# Designing a minibinder for a winged helix-turn-helix regulator

The target is a winged helix-turn-helix transcriptional regulator from Bacillota.

Target sequence: MGINKEFALNFFGSTTKETTKETTKEKSDIAEQIITHMRENPKVTAEQLAEIIGITANGVRYHIKKLKTDQVITREGPTKSGKWVVIK

Starting binder sequence: SPDLQYALLLREQAREGTLDLDDAEEGIDVVERNLRGAEAAASRSPVAAAMADIYRDALDIIRDRRRRLQQ

Predicted complex (target, then binder):
């Protein structure tokens, strides 16, 4: 199990190193696209956003969770039947 | 990996006490699926085995958070 721990830590480090690439502000572009589409369709799903933006559904969920935590967006009602509200 | 990033974010918020019930329930559904995929590949991929361990840990913590929220 020691080898797997070290491997997992290297996997983690590799992920953080990719943020130093800064080839573009694609992360900010993704967040802005999510916000724009939520304003147009407050019932938009993560799967729909993923298709529109061209990333994975879990990538969208990650960005949505960050936006919620930063209080840029919030959910009114239950997750399955609620709607997105952009606080801005 | 977006799958891993999402699971770890939810684990962190569960530990901090800021993950709400709806997000916990959605997170459990998603991360359980990720775990099943990693488990299916674990015998032939050390990376998949390591990912499965991480998903199990995250799930345990998120499920504990859900349980506390349902009281």
């Amino acid at each position: 199990m020691g080898i797997n721990k070290e491997f997992a830590l290297n996997f983690f480090g590799s992920t953080t190193k990719e943020t130093t690439k800064e080839t573009t502000k694609e992360k900010s572009d993704i967040a802005e696209q999510i916000i724009t589409h939520m304003r147009e369709n407050p019932k938009v799903t993560a799967e729909q956003l993923a298709e529109i933006i061209g990333i994975t559904a879990n990538g969208v969920r990650y960005h949505i969770k960050k936006l919620k935590t930063d209080q840029v967006i919030t959910r009114e009602g239950p997750t399955k039947s609620g709607k997105w509200v952009v606080i801005k | 990996s977006p799958d891993l990033q999402y699971a770890l974010l939810l684990r962190e918020q569960a530990r901090e006490g800021t993950l709400d019930l709806d997000d916990a329930e959605e997170g459990i559904d998603v991360v359980e699926r990720n775990l099943r995929g990693a488990e299916a590949a674990a015998s032939r991929s050390p990376v998949a085995a390591a990912m499965a361990d991480i998903y199990r840990d995250a799930l345990d913590i998120i499920r504990d958070r859900r349980r506390r929220l349902q009281q």

All structures and outcomes here are computational predictions of the binding interface, not measurements.

## The face around target R61, Y62, K65 and K68

Binder D23 rests against target K65 and forms salt bridges with K65 and K68. Is the D23Q design predicted to bind worse than the start?

Yes, far worse, with no reliable binding position. Glutamine is longer and uncharged, so the site between these lysines probably favors a short acid.

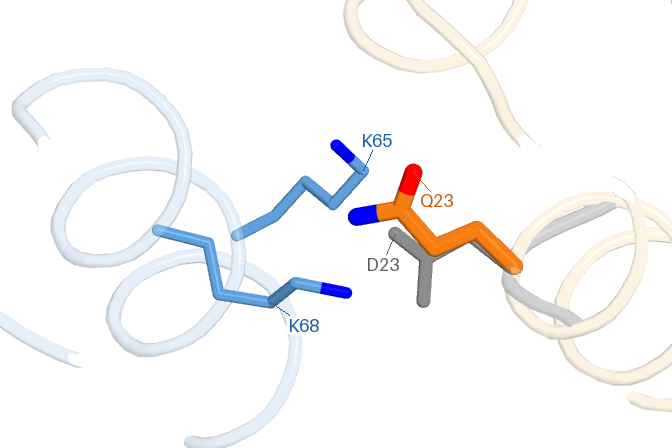
D23Q overlaid on the earlier pose near target K65 and K68, with the old side chain gray, the new one orange and target residues blue. These views use one predicted model apiece and draw its polar contacts as dashes; the text goes by what most predictions agree on, which may be fewer bonds.

Binder P2 grazes target T56, N58 and G59, while binder Y6 lies against R61 and Y62. Is P2W with Y6K expected to at least equal the running best, still the starting design?

No, it falls far short, and its placement is uncertain. Lysine may be repelled by R61, though the bulky tryptophan could also be responsible.

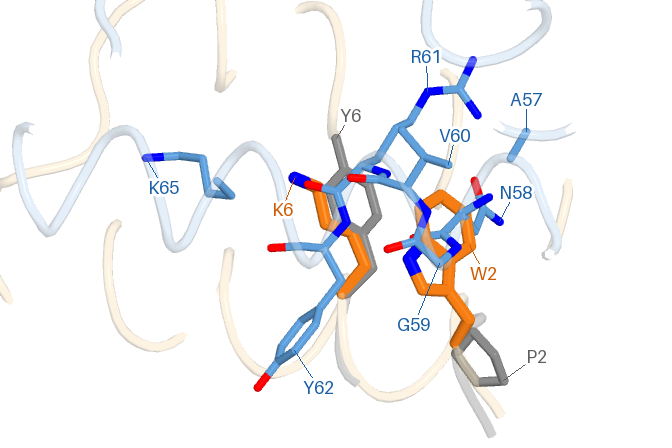
Y6K and P2W overlaid on the earlier pose near target N58, G59, R61 and Y62.

Binder L9 nestles among target Y62, K65 and K66, binder D22 touches T79, and binder E26 pairs with R61. Would L9F, D22S and E26G together loosen the predicted grip?

Yes, greatly, leaving no dependable pose. Glycine cannot form the salt bridge and tends to destabilize helices, but its effect is inseparable from the others.

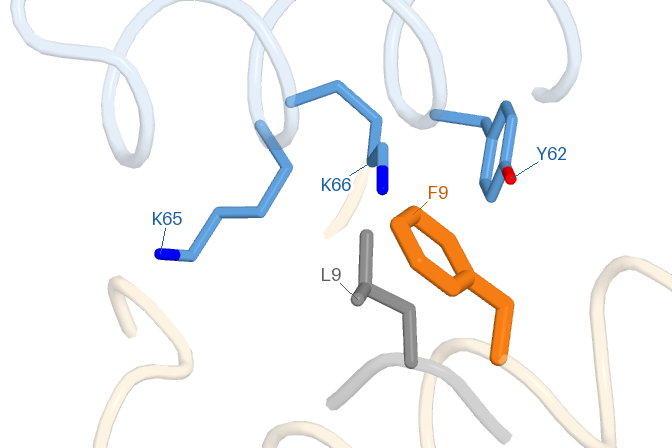
L9F overlaid on the earlier pose beside target Y62, K65 and K66.

Binder S1 has no steady contact, D3 hydrogen-bonds to target N58, and D20 pairs with target K68. Is a design with S1D, D3L and D20Y predicted to bind worse?

Yes, much worse, and it fails to dock convincingly. Leucine cannot make the side-chain hydrogen bond and tyrosine cannot make the salt bridge, so either loss may matter.

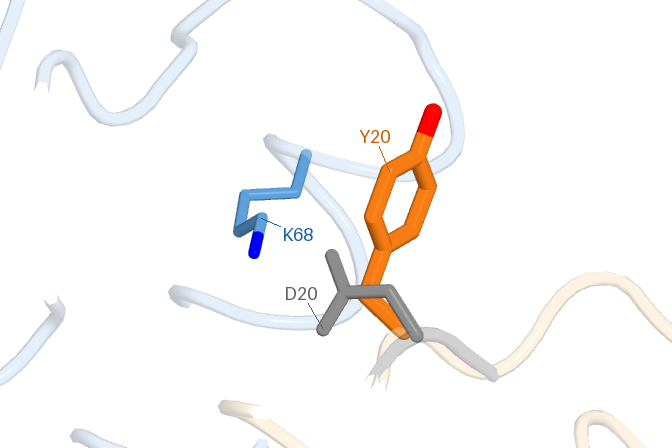
D20Y overlaid on the earlier pose beside target K68.

Binder Q13 hydrogen-bonds to target K65 and T69, and binder D23 bridges K65 and K68. Does Q13I with D23E clear the bar set by the running best in the prediction?

No, it misses widely, without a trustworthy pose. Isoleucine gives up the hydrogen bonds, while glutamate keeps the charge but may reach too far.

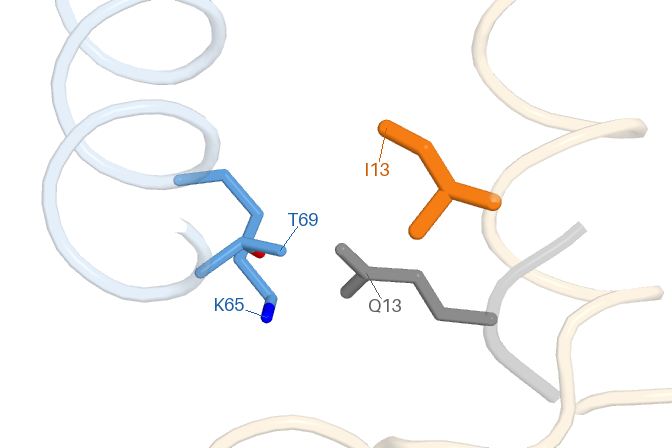
Q13I overlaid on the earlier pose near target K65 and T69.

Binder Y6 sits against target R61 and Y62, and binder D23 holds K65 and K68. Would Y6F with D23S weaken the modelled grip?

Yes, sharply, and no clear arrangement emerges. Phenylalanine keeps the ring, so the lost charge at 23 is the likelier cause, though the hydroxyl of Y6 may count too.

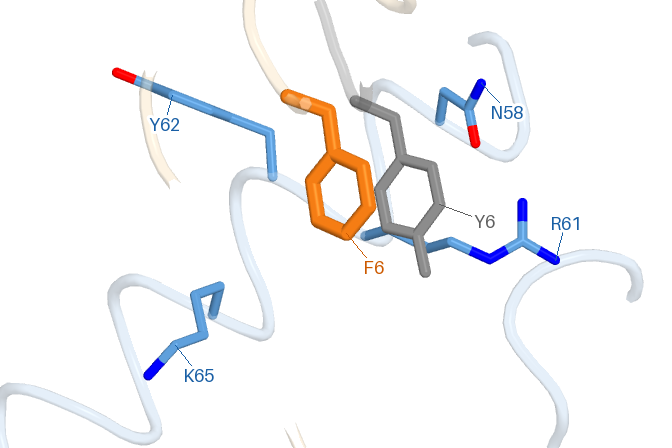
Y6F with target N58, R61, Y62 and K65.

Binder L9 contacts target Y62, K65 and K66, and binder E26 forms a salt bridge with R61. Is L9M with E26D expected to bind worse?

Yes, far worse, with its position unresolved. Both substitutions are conservative, which suggests that the shape of leucine, the reach of glutamate or both are important.

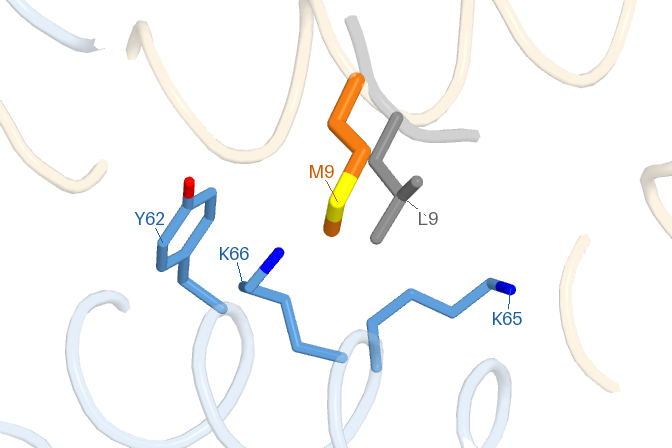
L9M with target Y62, K65 and K66.

## The rim near target N58 and T79

Binder P2 skims target T56, N58 and G59, binder L19 brushes K65, and binder D22 rests on T79. Is a design with P2H, L19W and D22H predicted to hold its own against the running best?

No, it trails badly and has no credible pose. The larger rings might crowd the interface, but the contacts do not single out a cause.

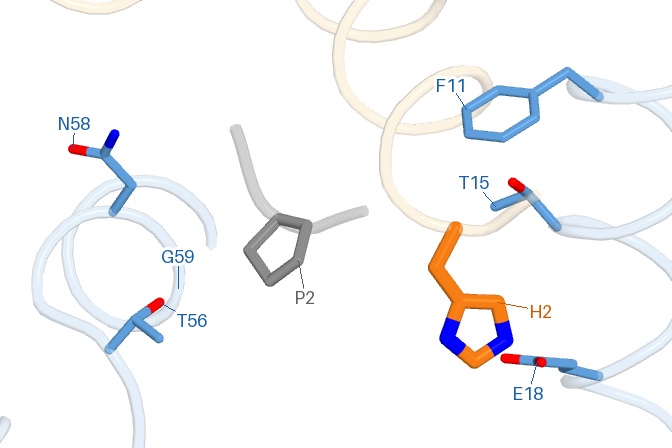
P2H overlaid on the earlier pose near target T56, N58 and G59.

Binder Y6 leans on target R61 and Y62, binder D23 pairs with K65 and K68, and binder N34 just reaches N58. Would Y6F, D23N and N34D cost the binder some of its predicted grip?

Yes, a great deal, and the docking is uncertain. Asparagine has nearly the shape of aspartate, hinting that charge matters at 23, although the other substitutions cloud the comparison.

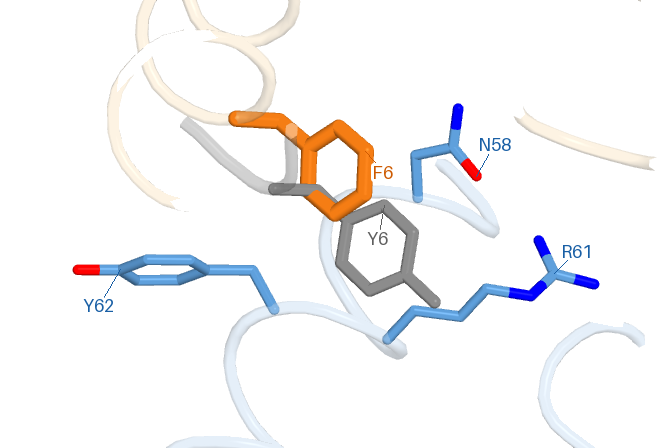
Y6F overlaid on the earlier pose near target N58, R61 and Y62.

## Around target K65 and Y62

Binder Q13 lies against target K65 and hydrogen-bonds to both it and T69. Is the Q13D design predicted to bind worse?

No, better, and it becomes the running best. D13 stays against K65 and trades the hydrogen bonds for a salt bridge with it. Binder D23 loses its own bridge to K65 but keeps the one to K68. Giving each lysine its own acid may explain the gain.

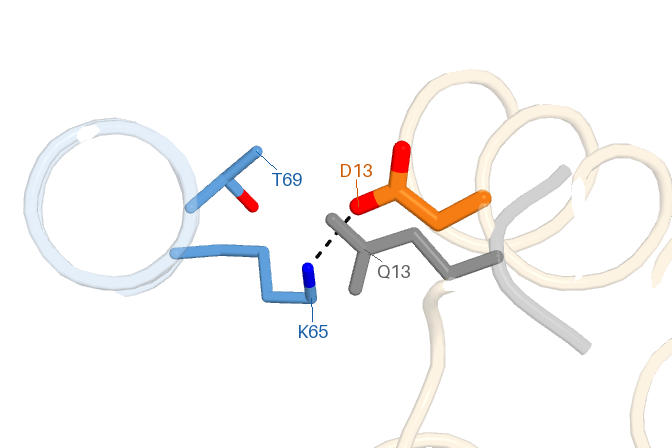
Q13D with target K65 and T69.

Binder Q5 rests on target Y62, and binder T18, in a loop, grazes K65. Does Q5M with T18K reach the computed standard of the running best, which now carries D13?

Yes, it far surpasses it, and both substitutions carry forward. The binder shifts position, M5 lies on Y62, and the backbone of K18 hydrogen-bonds to K65. Methionine plausibly suits the aromatic ring better than glutamine does, but neither substitution can be credited alone, and the new bond does not use the charge of K18.

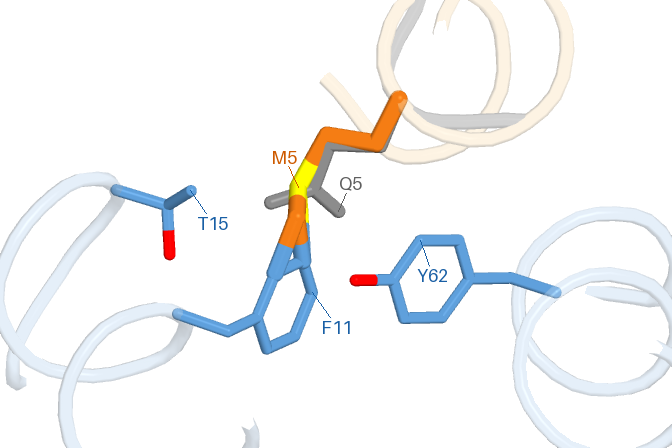
Q5M near target F11, T15 and Y62, with the old binder overlaid on the new pose.

Binder L10 contacts target K65, binder A24 has no steady partner on the target, and binder N34 brushes N58. Would L10M, A24V and N34L slacken the predicted grip?

No, it tightens, making this the running best. The new residues keep the old contact pattern, while binder E26 now lies against R61 as well as pairing with it. A subtle settling of the helices is possible, but the contacts do not show which substitution helps.

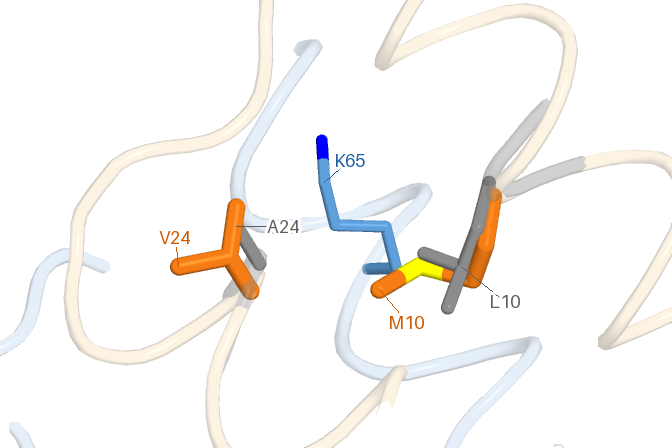
L10M and A24V with target K65.

## From target K65 and K68 to T79

Binder L9 sits among target Y62, K65 and K66, binder D22 touches T79, and binder D23 rests on K65 while pairing with K68. Is a design with L9F, D22N and D23Q expected to bind worse?

Yes, far worse, with no settled pose. D23Q was damaging alone earlier and may be enough here, leaving the effect of the others unclear.

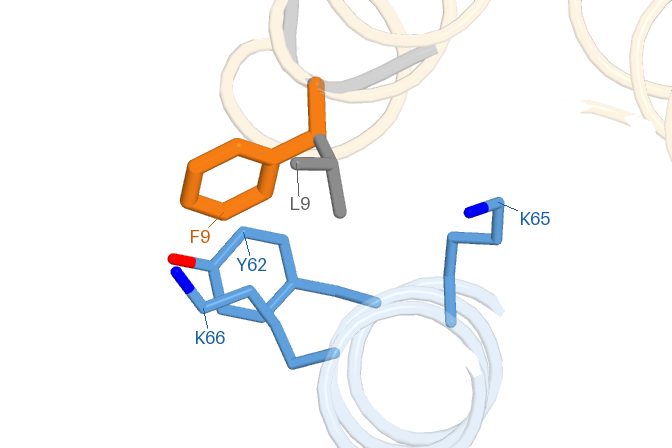
L9F overlaid on the earlier pose beside target Y62, K65 and K66.

The backbone of binder K18 bonds to target K65, binder D23 pairs with K68, and binder L34 skims N58. Are K18D, D23L and L34E predicted to give a design as good as the running best?

No, it falls far below and cannot be placed reliably. The added acids do not make up for the loss at 23, suggesting that the location of a charge matters more than the total.

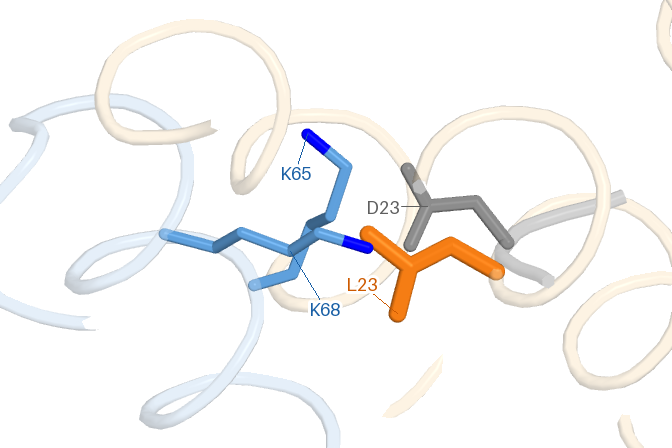
D23L overlaid on the earlier pose between target K65 and K68.

Binder L9 contacts target Y62, K65 and K66, binder M10 and D23 lie against K65, and D23 also pairs with K68. Would L9G, M10V and D23E loosen the modelled grip?

Yes, markedly, and the binder shifts. V10 still meets K65 and E23 still pairs with K68, but G9 only grazes K65. That lysine also loses its bond to the binder's K18 backbone and its close contacts with binder L19 and position 23. One salt bridge apparently cannot compensate for so much lost packing.

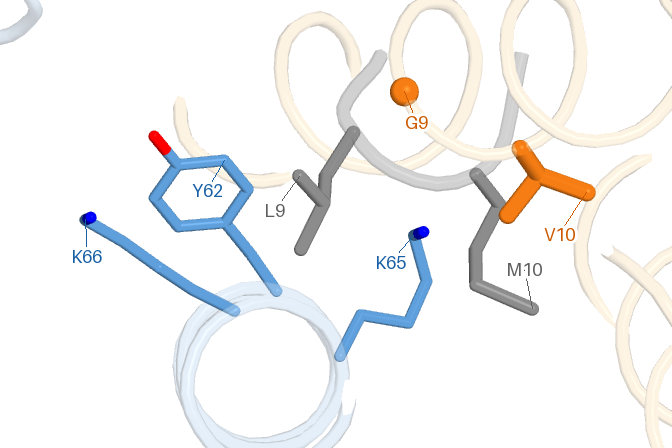
L9G and M10V with target Y62, K65 and K66.

Binder D22 rests on target T79, and binder V30 on R61. Is D22Y with V30L predicted to bind worse?

Yes, much worse, without a convincing pose. Both side chains grow, so crowding at either site is plausible.

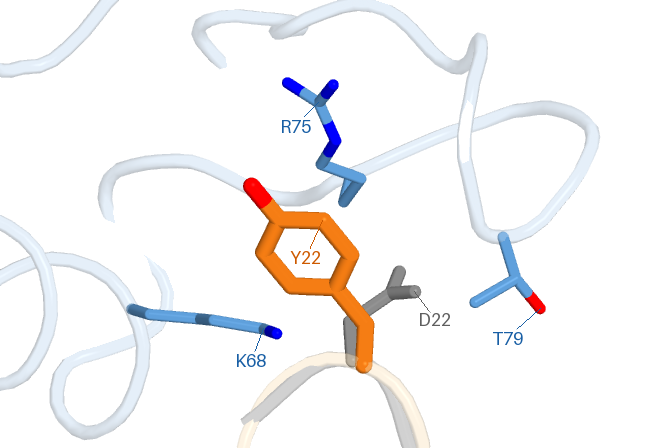
D22Y overlaid on the earlier pose near target K68, R75 and T79.

Binder D22 touches target T79 without a salt bridge. Is D22N alone expected to measure up to the running best?

Yes, it roughly matches it, though it is not carried forward. N22 keeps the contact and adds a hydrogen bond to T79. Charge seems dispensable here, so D22N probably did not cause the earlier drop with L9F and D23Q.

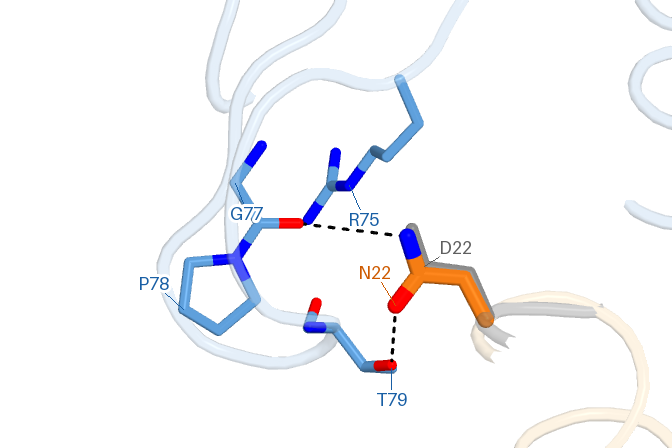
D22N near target R75, P78 and T79, with the old binder overlaid on the new pose.

## What the target asks of a binder

The best design overall carries Q5M, L10M, Q13D, T18K, A24V and N34L. It is predicted to bind far better than the start, with a confidently modelled interface.

Final binder sequence: SPDLMYALLMREDAREGKLDLDDVEEGIDVVERLLRGAEAAASRSPVAAAMADIYRDALDIIRDRRRRLQQ

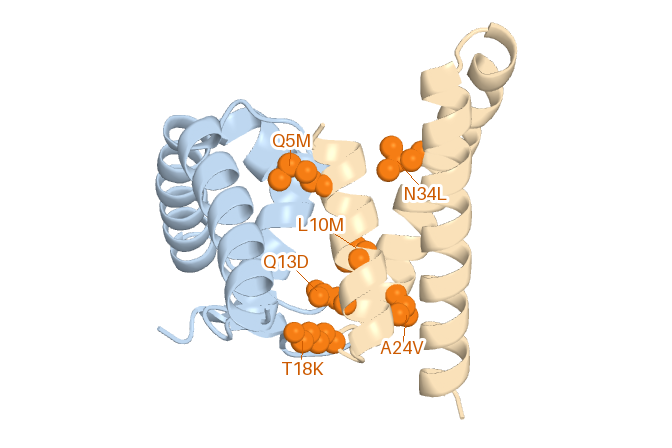
The final complex, with the target pale blue, the binder pale orange and side chains that differ from the start as orange spheres.

The predictions favor well-placed acids facing the target's basic residues: binder D13 for K65, D20 and D23 for K68, and E26 for R61. The evidence is clearest at 13 and 23, where single substitutions were tested. Every design that replaced D23 fared far worse, even with glutamate.

They also favor close nonpolar packing, with binder M5, Y6 and L9 on target Y62, binder L9, M10 and L19 along K65, and binder Y6 and V30 against R61. The binder's backbone at 18 bonds to K65, its D3 bonds to N58, and either aspartate or asparagine at 22 suits T79.

The predictions argue most firmly against neutralizing D23. Shortening E26, replacing Y6 or L9, and adding bulky rings at the rim also look risky, though those substitutions were tested only in combination.